A minibinder for a transglutaminase domain-containing protein

The starting design is a 64-residue minibinder that lays its first strand along a strand of its target, a transglutaminase domain-containing protein from the DPANN group, and rests nonpolar side chains against the neighboring helices.

Target sequence: MEDKKLEEILPALNNLAKVLPECWGADTSSDPESWNMFNRCYGQCAVTALLVQDYCGGKIVNCTLEVPRWGEKGKSVSYYFNKIGNLEIDLTKHQFPEDTEVPKGVDKKKDFPTTRDYVLFYEPTAKRYELLKERVEKELAKL

Starting binder sequence: QFLKDFKDEPPKQVKDRDDDDDDNDRYFVVDFDRDGDDLYLTVRLFYRDGGKWYYKEKKIPLDQ

Predicted complex (target, then binder):
Amino acid sequence: MEDKKLEEILPALNNLAKVLPECWGADTSSDPESWNMFNRCYGQCAVTALLVQDYCGGKIVNCTLEVPRWGEKGKSVSYYFNKIGNLEIDLTKHQFPEDTEVPKGVDKKKDFPTTRDYVLFYEPTAKRYELLKERVEKELAKL
Amino acid sequence: QFLKDFKDEPPKQVKDRDDDDDDNDRYFVVDFDRDGDDLYLTVRLFYRDGGKWYYKEKKIPLDQ
């Protein structure tokens, strides 16, 4: 059942992965000042998870990530990715060192019906998501 | 199709993982990985066998 789901969405994931590096920018990052061309998915986990949900379905999950060797202080980050049944999808983990472990994701709804609702309630994230979405739609049309 | 390709992959044991999740004996993880200028999706299939966790992986190169 979930095996069929992977086969169904893999073309969409492949297309997203092809175009996303050219669509990510400082203006879609949660930390524009630290974003750079050598780490294009930096700060992009929430907006990317929203797009993956748009094209592939499923839900958005959250974990607290301990990033090795990131600075001397403040190593813990809130991290979003996607889950569809027994399938986990993470298109932005490569912003971190290769030995970064991503814990099990869970809902982060707070007082909202879904994690998506919670994430989109924060207006700066919603604006960055719409900008990224517009770029992705344009690039996908070229394929 | 794609799932058939996993049968030829050698399994690797997941270190330091107990038999901890009865809901999912088997799950996929899809990551987007970069090696310099090369981009690919890495698909890993995790599964439980004999009280231990293993995985197989397959990479899908992305076109330019």
């Amino acid at each position: 059942m979930e095996d069929k789901k992977l086969e169904e969405i893999l073309p969409a994931l492949n297309n997203l992965a092809k175009v996303l590096p050219e669509c990510w920018g400082a203006d879609t990052s949660s930390d524009p000042e630290s974003w750079n061309m050598f780490n294009r998915c930096y700060g992009q986990c929430a907006v990317t998870a929203l797009l993956v949900q748009d094209y592939c379905g499923g839900k958005i999950v959250n974990c607290t990530l301990e990033v090795p060797r990131w600075g001397e202080k403040g190593k813990s980050v809130s991290y979003y990715f996607n889950k569809i049944g027994n399938l986990e999808i993470d298109l932005t983990k490569h912003q971190f060192p290769e030995d970064t472990e991503v814990p099990k994701g869970v809902d982060k709804k707070k007082d909202f019906p879904t994690t998506r609702d919670y994430v989109l309630f924060y207006e700066p994230t919603a604006k960055r998501y719409e900008l990224l979405k517009e770029r992705v739609e344009k690039e996908l049309a070229k394929l | 199709q794609f799932l058939k390709d996993f049968k030829d992959e050698p399994p690797k044991q997941v270190k330091d993982r107990d038999d901890d999740d009865d809901d999912n004996d088997r799950y996929f993880v899809v990551d987007f990985d970069r090696d310099g200028d090369d981009l690919y999706l890495t698909v890993r299939l995790f599964y439980r066998d004999g009280g231990k966790w293993y995985y197989k992986e397959k990479k899908i190169p992305l076109d330019q």

Binder residues Phe28, Val30 and Phe32 form backbone hydrogen bonds along target Asn86, Glu88 and Asp90. Binder Phe2, Leu3, Leu41, Ile60 and Leu62 cover the target's helical surface from Asp3 to Lys18. All structures and effects here are computed rather than measured, and come from comparing predicted interfaces. Every replacement is made in the binder, on the running best.

The first variant carries Arg26Glu. Arg26, in the first strand, forms a salt bridge with target Asp3 and a backbone hydrogen bond to target Asn86. Taken on its own, the replacement is predicted to be binding-neutral. Glu26 loses both interactions and only grazes Asn86, which suggests that neither is essential. Arginine stays.

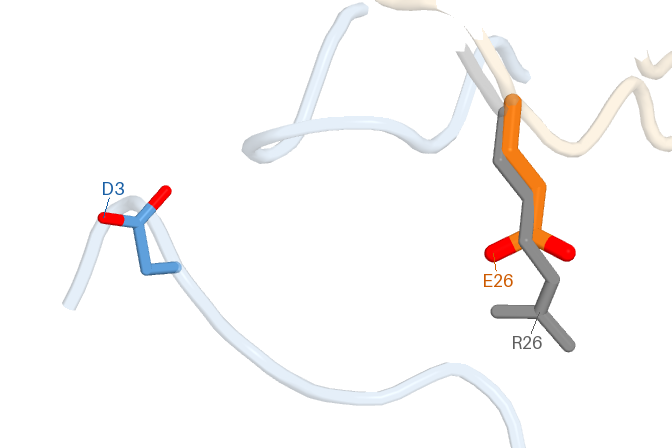
Arg26Glu beside target Asp3, with the old side chain in gray, the new one in orange and the target residue in blue. Dashes in these pictures mark polar contacts in a single prediction; the text follows the consensus of the predictions, so the two can differ.

Leu39Glu changes a second-strand residue that just brushes target Pro21. Predicted target engagement improves, and the variant becomes the running best. Glu39 also scarcely reaches Pro21, while binder Val30 gains contact with target Leu13. The local contacts do not explain the gain.

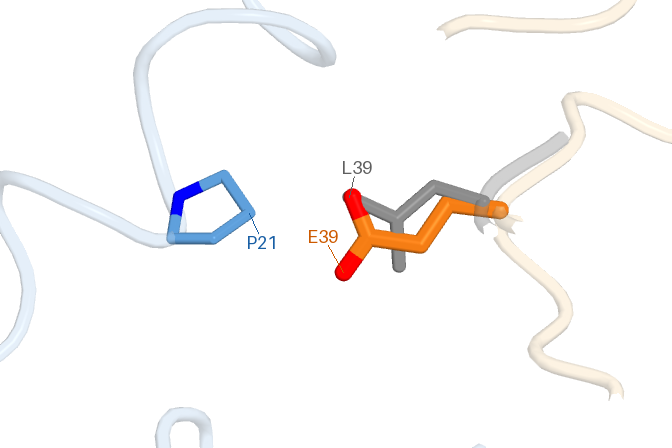
Leu39Glu beside target Pro21.

Val30Phe enlarges a first-strand residue that rests against target Leu13 and pairs with the backbone of target Glu88 and Asp90. Of the two designs, the better predicted binder is the running best, by a wide margin. The variant cannot be placed reliably on the target. Probably the ring is too large to fit while the strands stay paired.

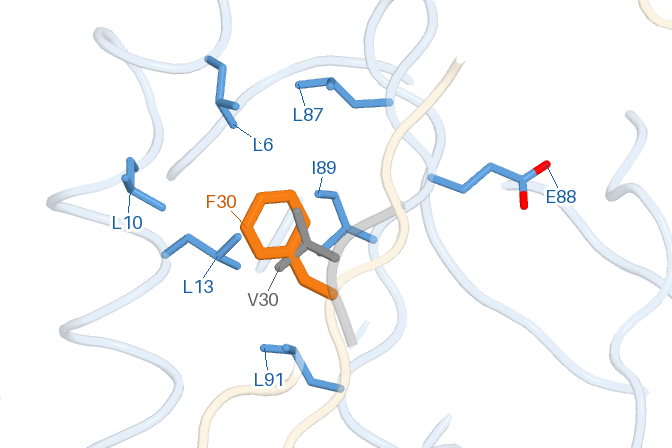
Val30Phe among target Leu6, Leu10, Leu13, Leu87, Glu88, Ile89 and Leu91.

Gln1Lys alters the binder's first residue, which lightly touches target Glu7. The replacement is predicted to be affinity-neutral and is not kept. Lys1 makes equally little contact, so the opposite charges apparently form no useful pair at this chain end.

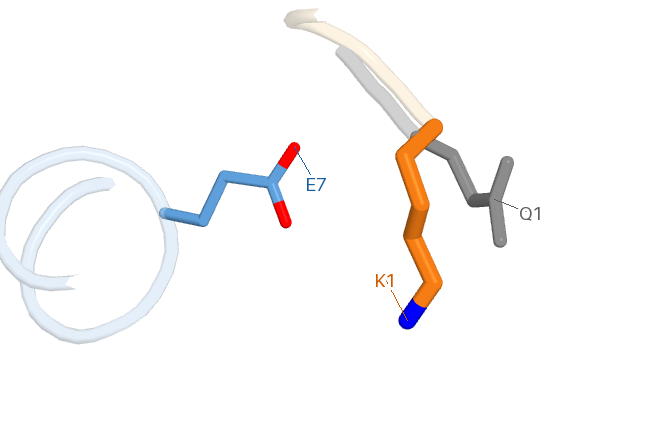
Gln1Lys beside target Glu7.

Leu62Phe changes a loop residue lying against target Ala17 and Lys18. Following this replacement, the target is expected to be bound about as well as by the running best. Phe62 covers the same residues, suggesting that either nonpolar side chain serves. Leucine stays.

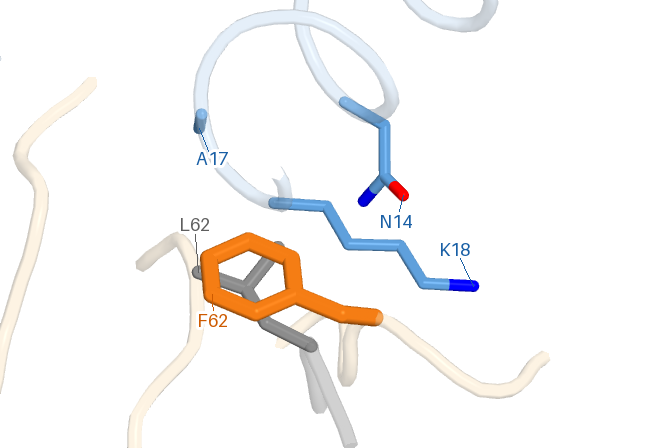
Leu62Phe with target Asn14, Ala17 and Lys18.

Phe28Tyr adds a hydroxyl to a first-strand ring that contacts target Asp3 and Leu6. On its own, it appears binding-neutral in the prediction. Tyr28 preserves the packing and strand pairing, reaches target Glu2 and hydrogen-bonds to Asp3. The new bond may merely replace bonds to water, and phenylalanine stays.

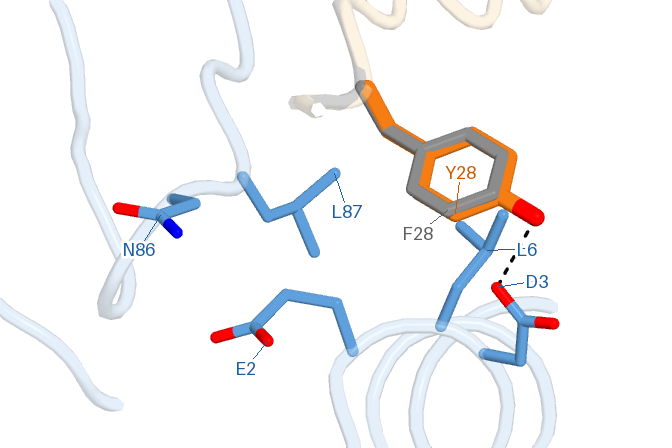
Phe28Tyr with target Glu2, Asp3, Leu6, Asn86 and Leu87.

Leu62Glu puts a charge where leucine meets target Ala17 and Lys18. Predicted engagement falls far below that of the running best, and no dependable bound arrangement emerges. Since phenylalanine is tolerated here, the site probably needs nonpolar contact, and the nearby lysine does not seem to repay the cost of stripping water from a carboxylate.

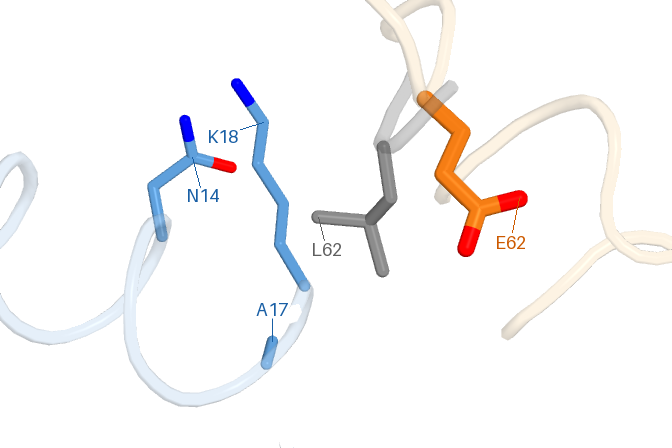
Leu62Glu, laid onto the earlier design's pose, with target Asn14, Ala17 and Lys18.

Val29Phe changes a first-strand residue that leans on target Glu88. Between this variant and the running best, the prediction favors the running best. Phe29 touches both Glu88 and target Asp90, and its binder neighbors Tyr27 and Phe28 gain contacts. However, binder Asn24 loses contact with target Asn86, and binder Phe32 loses its backbone bond to Asp90. The bulky ring may shift the strand unfavorably.

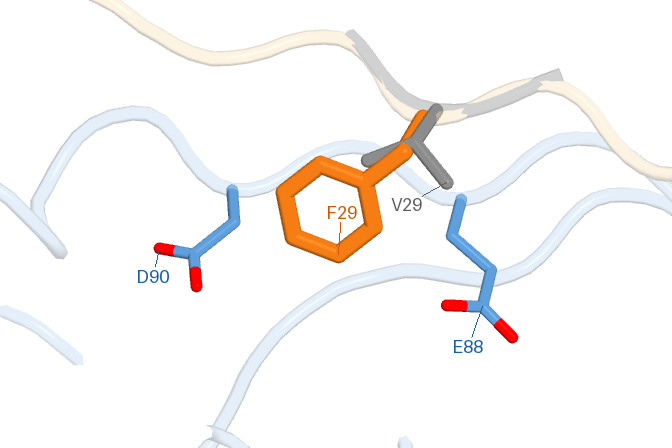
Val29Phe with target Glu88 and Asp90.

Leu3Met and Asp31Asn come together. Leu3, in the binder's first helix, contacts target Asp3 and Glu7. Asp31, in the first strand, forms a salt bridge with target Lys93 but sits near the like charge of target Asp90. The pair is predicted to be affinity-enhancing and joins Leu39Glu in the running best. Met3 keeps the leucine's contacts, while Asn31 gives up the salt bridge and hydrogen-bonds to the backbone of Asp90. Binder Phe28 gains contact with target Glu2 and Leu87. Binder Phe32 loses its backbone bond to Asp90 here too, so that loss alone is unlikely to explain Val29Phe. Relief of charge repulsion is a plausible reason for the gain, but neither replacement can be credited separately.

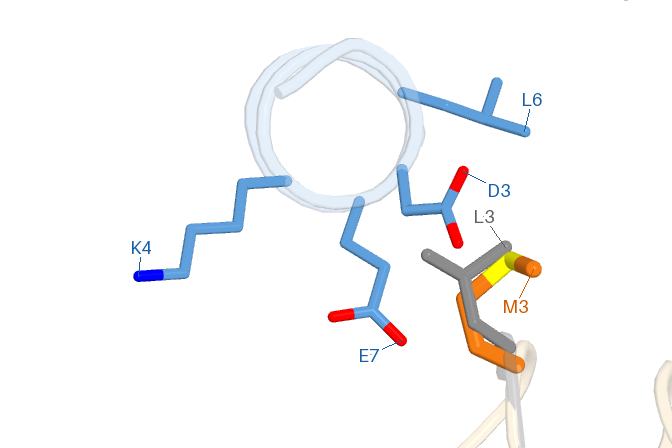
Leu3Met with target Asp3, Lys4, Leu6 and Glu7.

Val29Thr and Ile60His introduce polar groups where valine touches target Glu88 and isoleucine, in the third strand, touches target Leu10. Following both, the target is expected to be bound about as well as before, and neither is kept. Thr29 only skims Glu88, whereas His60 retains Leu10 and reaches target Asn14. Each may be harmless, or their effects may cancel.

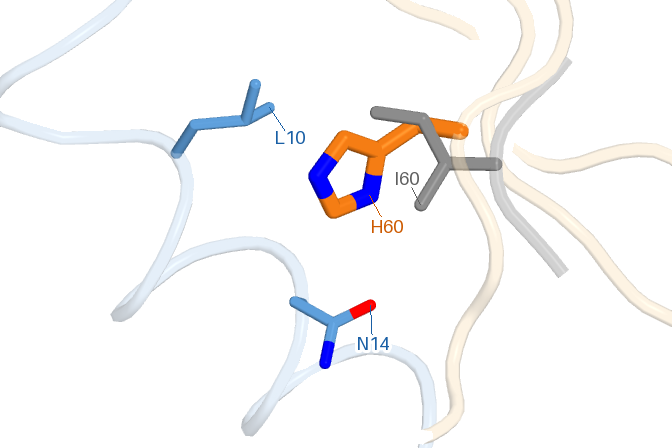
Ile60His with target Leu10 and Asn14.

Asn24Glu changes a loop residue that hydrogen-bonds to target Asn86. By itself, it appears to leave predicted binding about the same. Glu24 rests against Asn86 and forms a salt bridge with target Lys83, perhaps an even exchange of polar interactions. Asparagine stays.

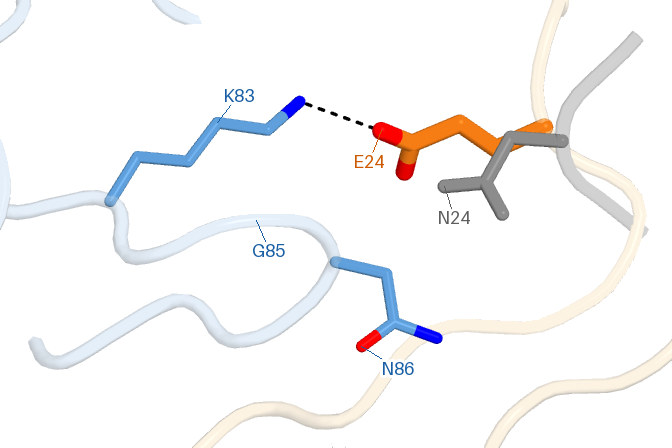
Asn24Glu with target Lys83, Gly85 and Asn86.

Asp18Lys reverses the charge of a loop residue with no lasting target contact. Computed engagement is comparable to the running best, which stands. Lys18 finds no partner either, and probably lies too far away to matter.

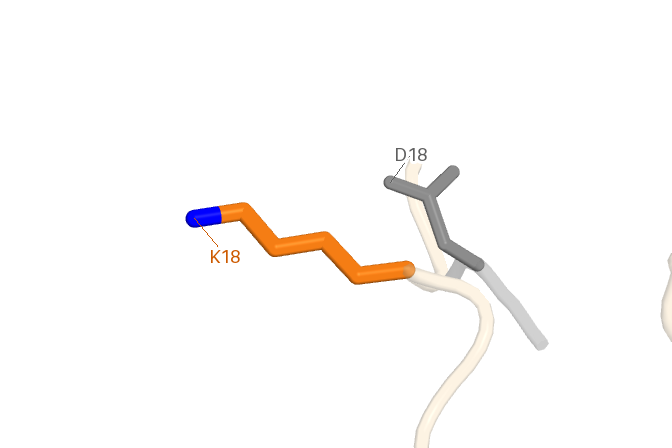
Asp18Lys, with no target residue close enough to be drawn.

Val29Leu places a longer aliphatic side chain where valine meets target Glu88. Of the variant and the running best, neither is the better predicted binder, so valine stays. Leu29 keeps the same contact. The position seems to accept modest changes more readily than an aromatic ring.

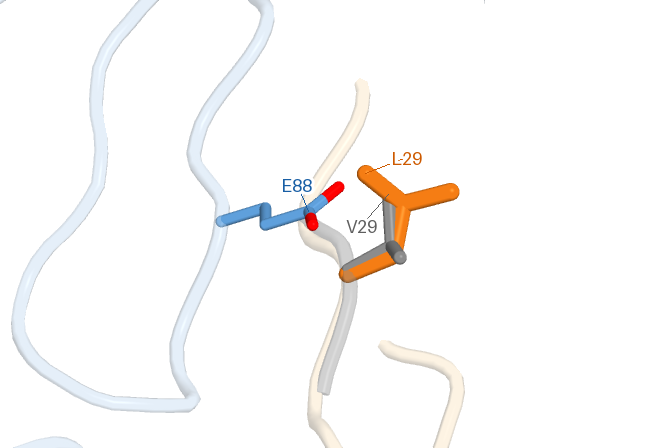
Val29Leu beside target Glu88.

Asp20Gln removes a charge from another loop residue without a consistent target partner. It is predicted to be affinity-neutral and is not kept. Gln20 remains unengaged, and although binder Asp23 gains a salt bridge with target Lys104, this peripheral pair apparently adds little.

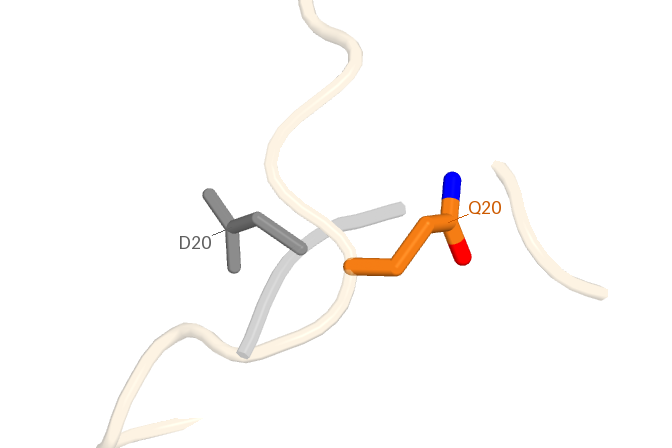
Asp20Gln, with no target residue near enough to show.

Leu41Phe enlarges a second-strand residue seated against target Leu13, Asn14 and Ala17. Afterward, the target is expected to be bound about as well as by the running best. Phe41 also reaches target Leu10, but binder Phe2 shifts from Leu10 to target Leu6, and binder Met3 loses some contacts. Packing seems to be redistributed without net gain, and leucine stays.

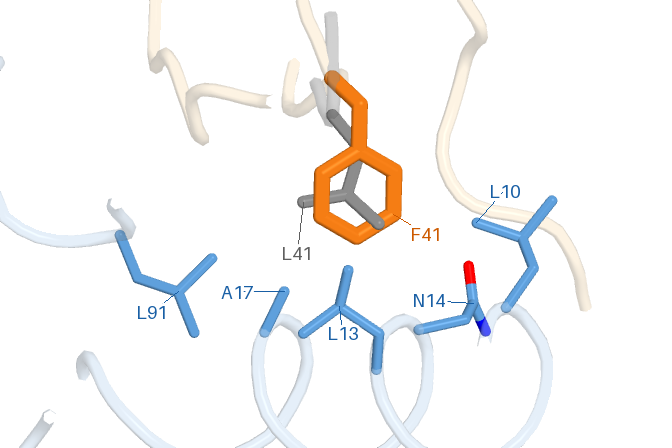
Leu41Phe with target Leu10, Leu13, Asn14, Ala17 and Leu91.

Glu39Ser shortens a residue that, in the running best, now forms a salt bridge with target Arg40. Taken alone, it is predicted to be binding-neutral, and glutamate stays. Ser39 makes no persistent target contact, and binder Arg34 loses its packing against target His94. The bridge thus seems dispensable, and the earlier gain at this position may owe more to removing leucine than to adding a charge.

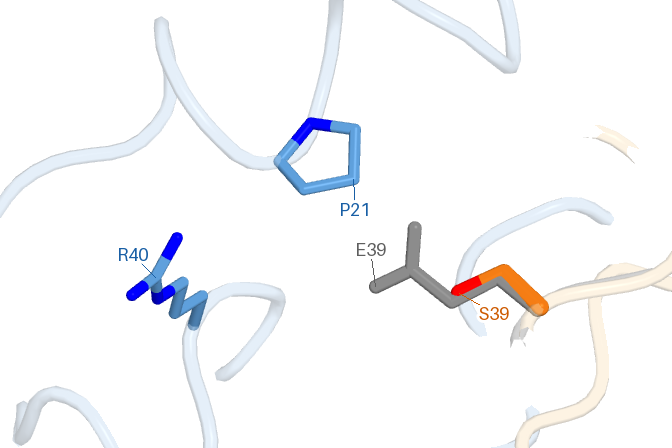
Glu39Ser with target Pro21 and Arg40.

The best design overall carries Leu3Met, Asp31Asn and Leu39Glu. It is predicted to bind far better than the starting design, and its interface is modelled with confidence.

Final binder sequence: QFMKDFKDEPPKQVKDRDDDDDDNDRYFVVNFDRDGDDEYLTVRLFYRDGGKWYYKEKKIPLDQ

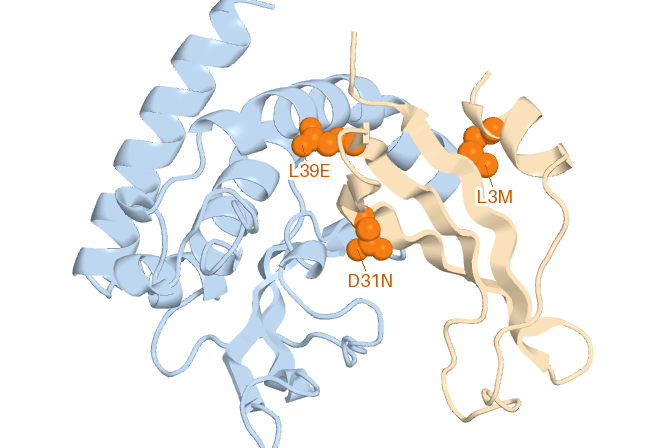
The final complex, with the target in pale blue, the binder in pale orange and the side chains of binder Met3, Asn31 and Glu39 as orange spheres.

For this target, the predictions favor a binder strand paired with target Asn86 to Asp90 and flanked by nonpolar packing against the helices. In the binder, that means an aromatic ring at 28, a compact valine at 30, a modest side chain such as valine or leucine at 29, and leucine or phenylalanine at 41 and 62. Binder Phe2 and Ile60 cover target Leu10, and binder Phe32 lies against target Ala17, Pro21, Leu91 and His94, though none of these three is tested alone.

Around this core, the predictions favor a polar residue at binder position 39, and methionine at 3 together with asparagine at 31. Extra salt bridges at the rim and charge changes in the distant loop bring no clear predicted benefit. The replacements to avoid are phenylalanine at 29 and, above all, a bulky ring at 30 or a negative charge at 62.